# Mutating a nanobody against a Paenibacillus HPr domain

Target, an HPr domain-containing protein from Paenibacillus: MKSHEFVIHSEVSRDDLIAVFQKATHFTSDIQIYFDHHFIEHAVDAKSLVGVMLVPVDSGTKIRIEAKGDDEEEALSFIIQLLEACK

Starting nanobody: QVQLVESGGGLVQAGGSLRLSCAASGSISKGNSMGWYRQAPGKERELVAAIPSGGYPIYADSVKGRFTISRDNAKNTVYLQMNSLKPEDTAVYYCNFLNFYSEGSELGVSSYWGKGTPVTVSS

Predicted structure:
Amino acid sequence: MKSHEFVIHSEVSRDDLIAVFQKATHFTSDIQIYFDHHFIEHAVDAKSLVGVMLVPVDSGTKIRIEAKGDDEEEALSFIIQLLEACK
Amino acid sequence: QVQLVESGGGLVQAGGSLRLSCAASGSISKGNSMGWYRQAPGKERELVAAIPSGGYPIYADSVKGRFTISRDNAKNTVYLQMNSLKPEDTAVYYCNFLNFYSEGSELGVSSYWGKGTPVTVSS
């Protein structure tokens, strides 16, 4: 399992997040997005459009991305690459 | 910690070709990604292509089949071969380098950017 924490900034839109994680369907690893809402941790499947639509995109929101599988580091590195591009 | 030197931009006619180069030096991790982004006047910066040290290249849809990214690991240099250039490809092209650091289960990243190299495609 590999994980990465990302802080959403004002240039990142919901469409940006959807586009990033839709490309992650190329990898076979299980990919989960974790975020806090009202002091409760929520988890959504990053490969699910409905799941990604639930992620808060307010500036300053912290998300944690976990990948688990044979291609976990490759998948997570790819996602980081695309998130860095949204700046 | 990482220095980037870009070259290869310039002015070219539509249908022409250019090859961009970016050499990285300094503290380079085993896990890294090298790539090219571009920014046209009045537009947001967008990914053009990237190539991870241990993975497959990634291309923007607008350049697939026309641009080819490659890397020379011995020189820590990334290349972008741009063929069939269109006026819409006119932009400043930026080299990007990502160093990945594993600490247990956590994957961290440090990002480095080149100064940019202008590409102008005339009709």

The site is mostly helical, centred on target E73 to A85, with target K23, H26 and F27 nearby and a strand at K2 to H4. The nanobody meets it with all three CDR loops and framework Y37. Numbering is sequential along each chain, not by an antibody scheme.

All structures here are modelled, and every statement about binding is a prediction drawn from them, not a measurement. Each step mutates the incumbent, the best design so far, beginning with the starting nanobody.

## Step 1: I58N, L98S, E103Y

These mutations give a large predicted loss, with no reliable binding pose. Binder I58 lay against target F78 and L98 against target Q81, while E103 had no stable contact. Making both hydrophobic residues polar plausibly undermines their packing.

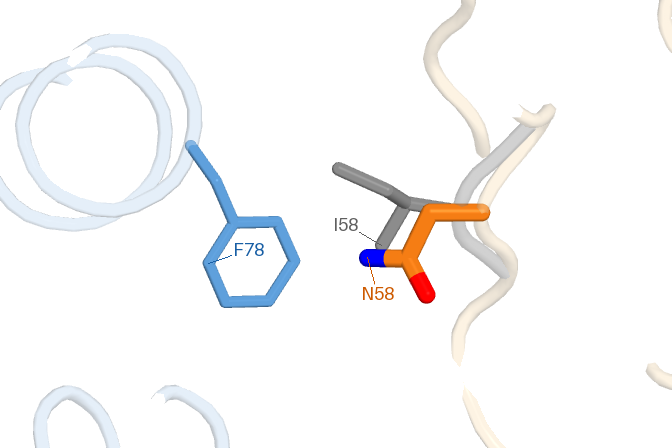
I58N overlaid on the earlier pose near target F78, with the old side chain gray, the new orange and target residues blue. These views use one predicted model apiece and draw its polar contacts as dashes; the text goes by what most predictions agree on, which may be fewer bonds.

## Step 2: F100N, S105R, L107I

The result is a large predicted loss and an uncertain pose. In CDR3, F100 covered target S77 and I80, S105 and L107 paired backbones with target S3, and L107 also touched target L76 and I80. Asparagine may suit this partly hydrophobic patch poorly.

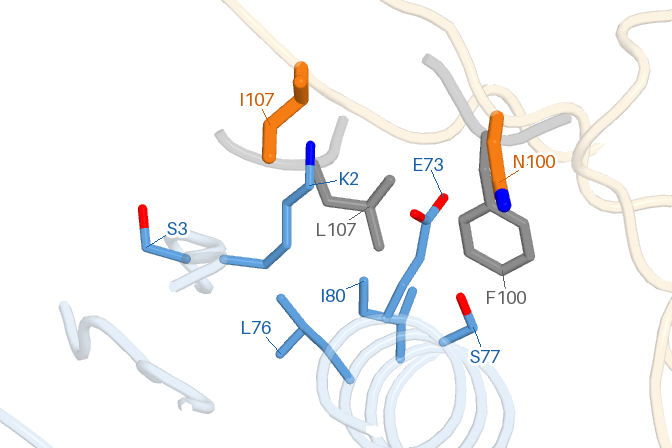
L107I and F100N overlaid on the earlier pose near target S3, L76, S77 and I80.

## Step 3: S33T, G104D, V109I

A large predicted loss leaves the nanobody without a dependable placement. Binder S33 hydrogen-bonded to target Q81, G104's backbone bonded to target K2, and V109 touched target I80. Each replacement is bigger, so crowding is possible.

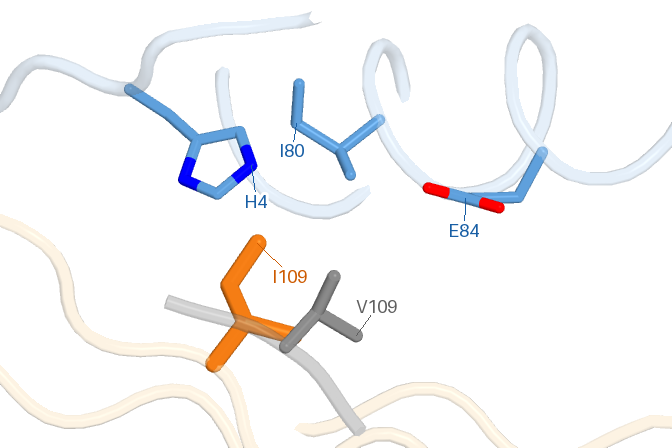
V109I beside target H4, I80 and E84.

## Step 4: G55Y, G104H, L107A

This set brings a large predicted loss, its pose unresolved. Binder G55 had no lasting contact. Alanine cannot fill L107's space against target L76 and I80, and replacing two glycines may restrict the loops.

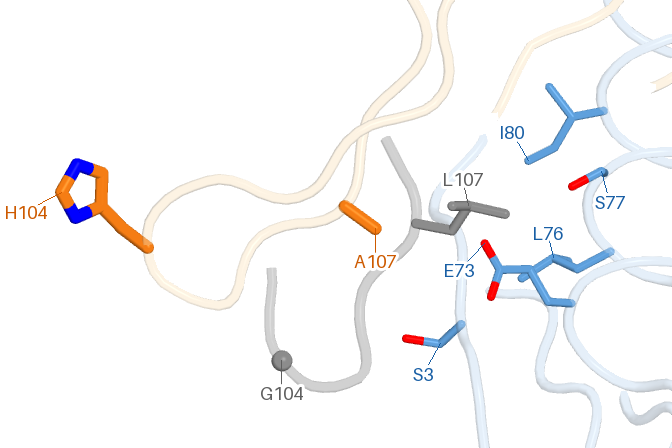
L107A and G104H overlaid on the earlier pose near target S3, L76 and I80.

## Step 5: E106H, L107H

The two histidines produce a large predicted loss and no trustworthy pose. Binder E106 only grazed target S3, so suspicion falls more on position 107, where a polar ring replaces leucine beside target L76 and I80.

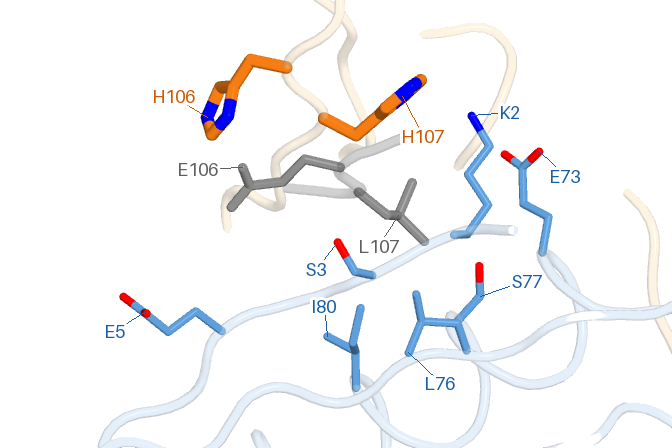
L107H and E106H overlaid on the earlier pose near target S3, L76 and I80.

## Step 6: F100I, S102E

Here the predicted loss is large and the placement unclear. Isoleucine keeps position 100 hydrophobic, as its contact with target I80 would suggest. Binder S102 hydrogen-bonded to target K2, and glutamate might complement that lysine but be too long.

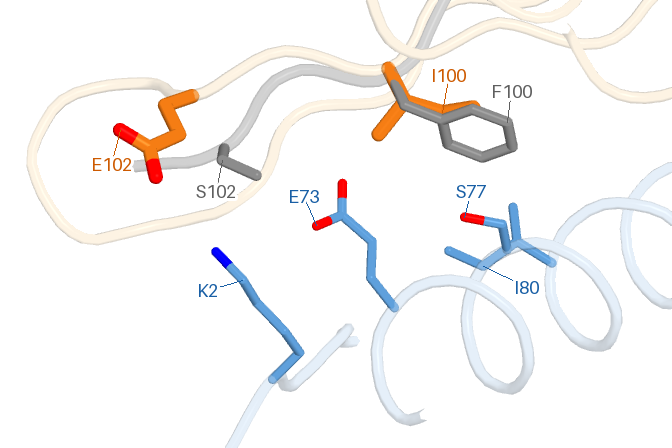
F100I and S102E overlaid on the earlier pose near target K2, S77 and I80.

## Step 7: S102Q, S105D

Replacing both serines causes a large predicted loss, without a settled pose. Binder S102 bonded to target K2, while S105 touched target M1 and paired with S3. The larger side chains may disturb the CDR3 turn along this strand.

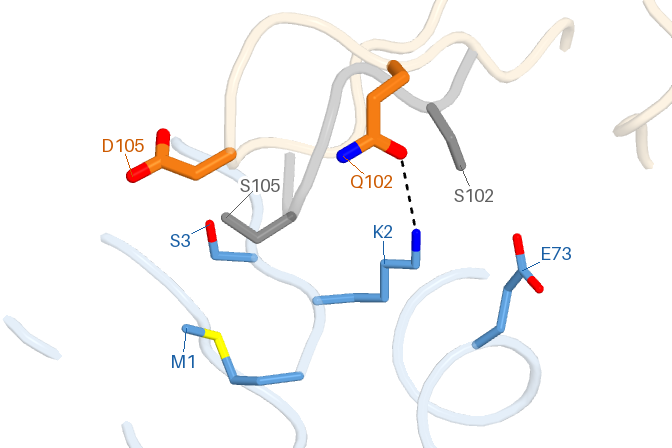
S105D and S102Q beside target M1, K2 and S3.

## Step 8: Y56H, V109R

This pair shows a large predicted loss and cannot be placed reliably. Binder Y56 had no consistent partner, but V109 rested on target I80, probably a poor neighbour for charged arginine.

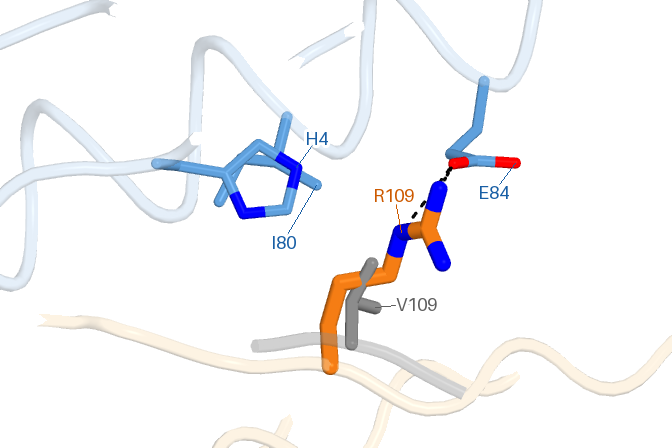
V109R beside target H4, I80 and E84.

## Step 9: S33R, I58P, F100L

A large predicted loss follows, with the pose in doubt. All three binder positions faced the helix: S33 at target Q81, I58 at F78, and F100 at S77 and I80. Arginine may crowd it, and proline may distort the binder's backbone.

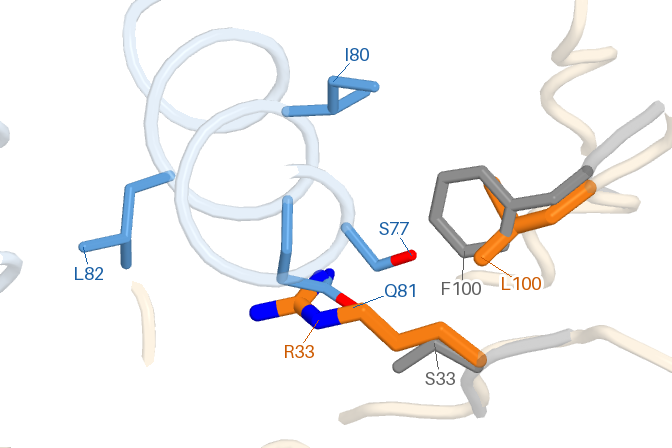
F100L and S33R overlaid on the earlier pose near target S77, I80 and Q81.

## Step 10: Y56F, F100V

These mutations give a predicted gain and become part of the incumbent. Without its hydroxyl, binder residue 56 now settles against target K23, H26 and F78, while the smaller V100 retains target S77 and I80.

The pose shifts. Binder P52 reaches target F78 and Q81, and S33 trades its Q81 hydrogen bond for packing. Binder I58 leaves target F78, and Y37 leaves target A85. The new aromatic contacts may explain the gain, but neither mutation is tested alone.

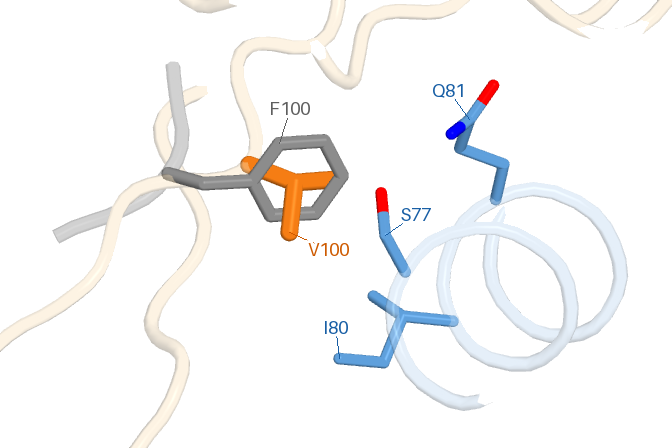
F100V beside target S77, I80 and Q81.

## Step 11: P52F, S105E, E106G

Against the new incumbent, this is a large predicted loss with no credible pose. Phenylalanine may overfill P52's place against target F78 and Q81. The other mutations could loosen CDR3 where S105 paired with target S3.

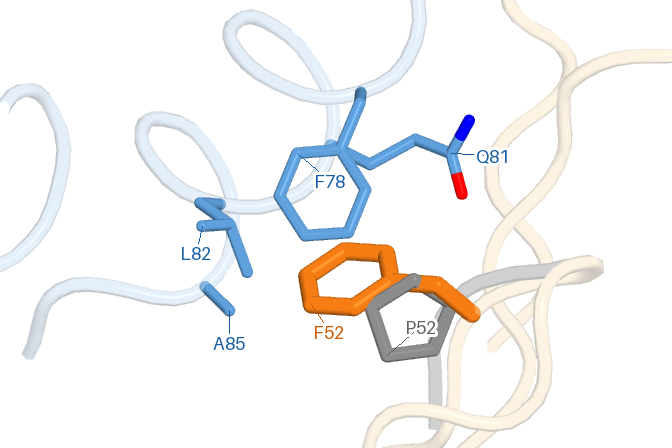
P52F overlaid on the earlier pose near target F78 and Q81.

## Step 12: S102D, L107M

The modelled pose becomes unreliable, a large predicted loss. Binder S102 bonded to target K2, and L107 nestled among target K2, E73, L76, S77 and I80. Methionine is also hydrophobic, so either shape or the accompanying aspartate may be responsible.

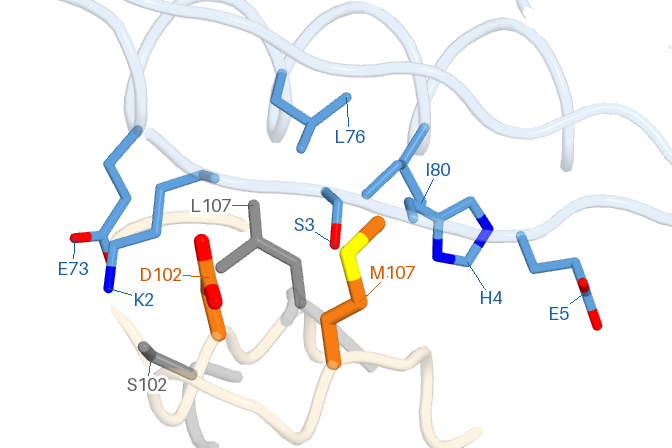
L107M and S102D overlaid on the earlier pose near target K2, E73, L76 and I80.

## Step 13: S33T, S102R, G104L

This combination yields a large predicted loss and no firm placement. Binder S33 lay against target Q81, and both S102 and G104 bonded to target K2. Added bulk may disrupt the turn, and arginine could also repel that lysine.

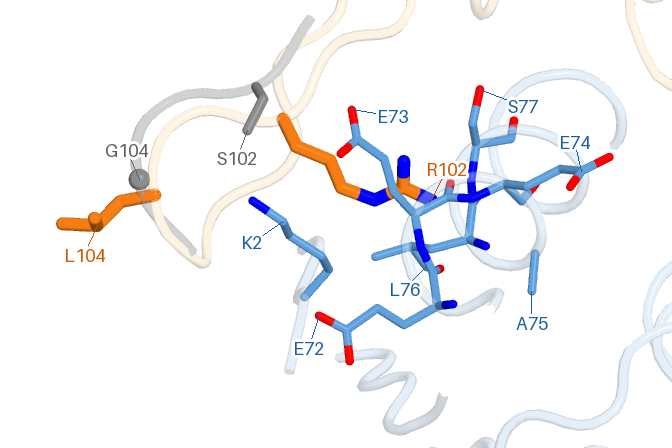
S102R and G104L overlaid on the earlier pose near target K2, E73 and S77.

## Step 14: G31P, L98S

The outcome is a large predicted loss, with the pose undetermined. Serine removes most of the side chain that L98 laid against target Q81 and E84. Proline may also constrain CDR1, where G31 brushed target S77 and Q81.

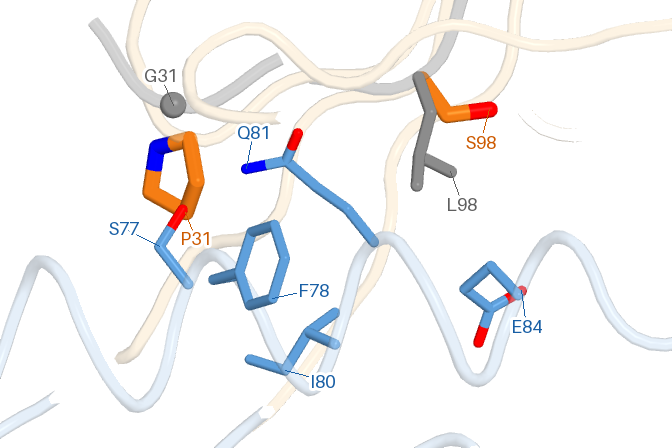
L98S and G31P overlaid on the earlier pose near target S77, Q81 and E84.

## Step 15: S53N, V100M, E106Y

These changes give a predicted loss, and the incumbent stays. Binder N53 lacks S53's backbone bond to target Q81, M100 keeps target S77 and I80, and Y106 spreads across target S3, H4 and E5.

Among other changes, binder S33 regains its bond to target Q81, but P52 loses target F78, and S102 and L107 lose target K2. The new contacts apparently fail to compensate.

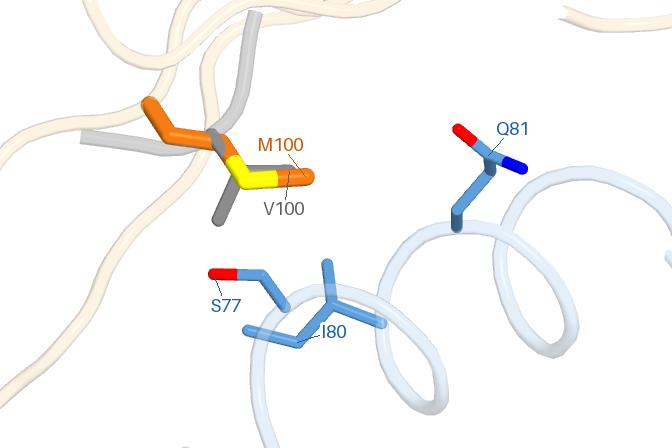
V100M beside target S77, I80 and Q81.

## Step 16: P52S, P57A, E103S

A predicted gain carries all three into the incumbent. Binder S52 keeps target F78, gives up Q81 and hydrogen-bonds to E74, which proline's side chain cannot do. Positions 57 and 103 have no stable contacts before or after, but could act through loop shape.

As the pose moves, binder Y37 and R45 engage target A85, and the backbone bond to target Q81 passes from binder S53 to S33. Binder L98 leaves target E84, and V100 leaves target S77.

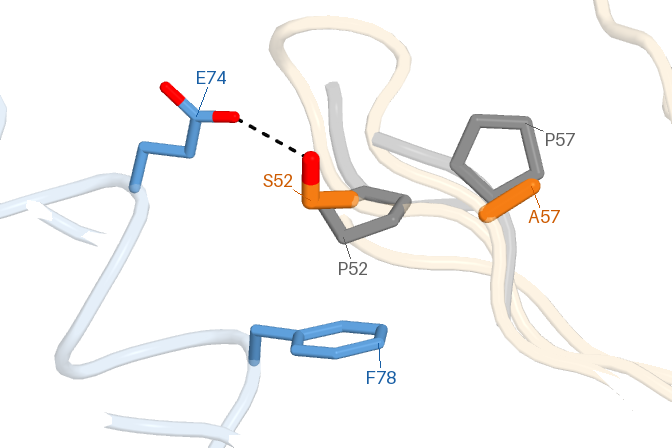
P52S and P57A near target E74 and F78, with the old binder overlaid on the new pose.

## Step 17: F56L, Y101E

The pair delivers a predicted gain and is kept. Binder L56 touches target H26, F27 and F78 just as phenylalanine did, so a ring seems unnecessary. Position 101 has no regular partner in either form.

In CDR1, the backbone of G31 now bonds to target E73, and those of N32 and S33 to target S77. Binder S33's backbone bond to target Q81 and R45's bond to target A85 are lost. The mutated residues' own contacts do not explain the gain.

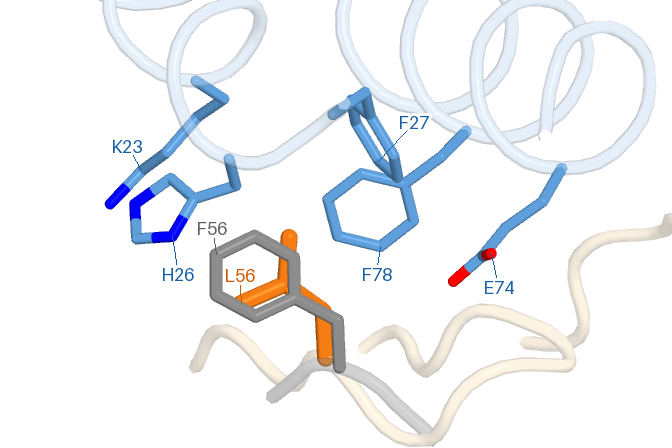
F56L beside target K23, H26, F27, E74 and F78.

## The final design

The best design carries P52S, Y56L, P57A, F100V, Y101E and E103S. It has a confidently modelled interface and a large predicted gain over the start.

Final sequence: QVQLVESGGGLVQAGGSLRLSCAASGSISKGNSMGWYRQAPGKERELVAAISSGGLAIYADSVKGRFTISRDNAKNTVYLQMNSLKPEDTAVYYCNFLNVESSGSELGVSSYWGKGTPVTVSS

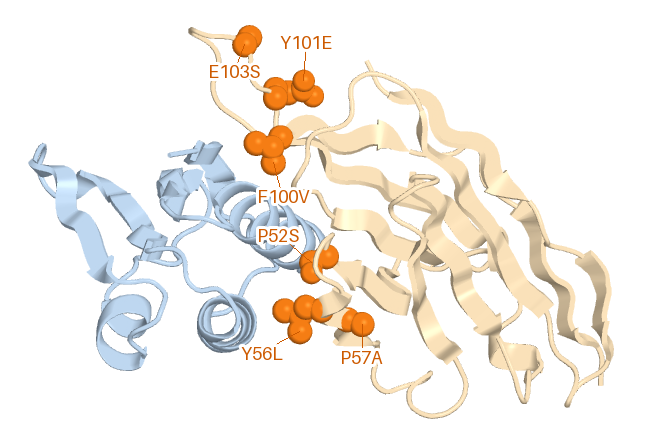
The final complex, with the target pale blue, the binder pale orange and mutated side chains as orange spheres.

## What this target wants

The predictions favor hydrophobic cover along the helix: binder L56 and I58 around target F78, and L98 and V109 on target I80. Compact V100 ends up beside target K2 and E73.

They also favor small polar partners, with binder S52 bonding to target E74 and S33 joining Y37 at target Q81. The CDR1 backbone grips target E73 and S77. The CDR3 backbone follows target S3 and H4, finally through G108 and V109 rather than S105 and L107.

Avoid polar replacements at binder 58, 98 and 109, and larger side chains at 33, 102, 104 and 105. Treat L107 cautiously, since every variant replacing it is a predicted loss. All these mutations came in combinations, so the patterns are firmer than the verdict on any single residue.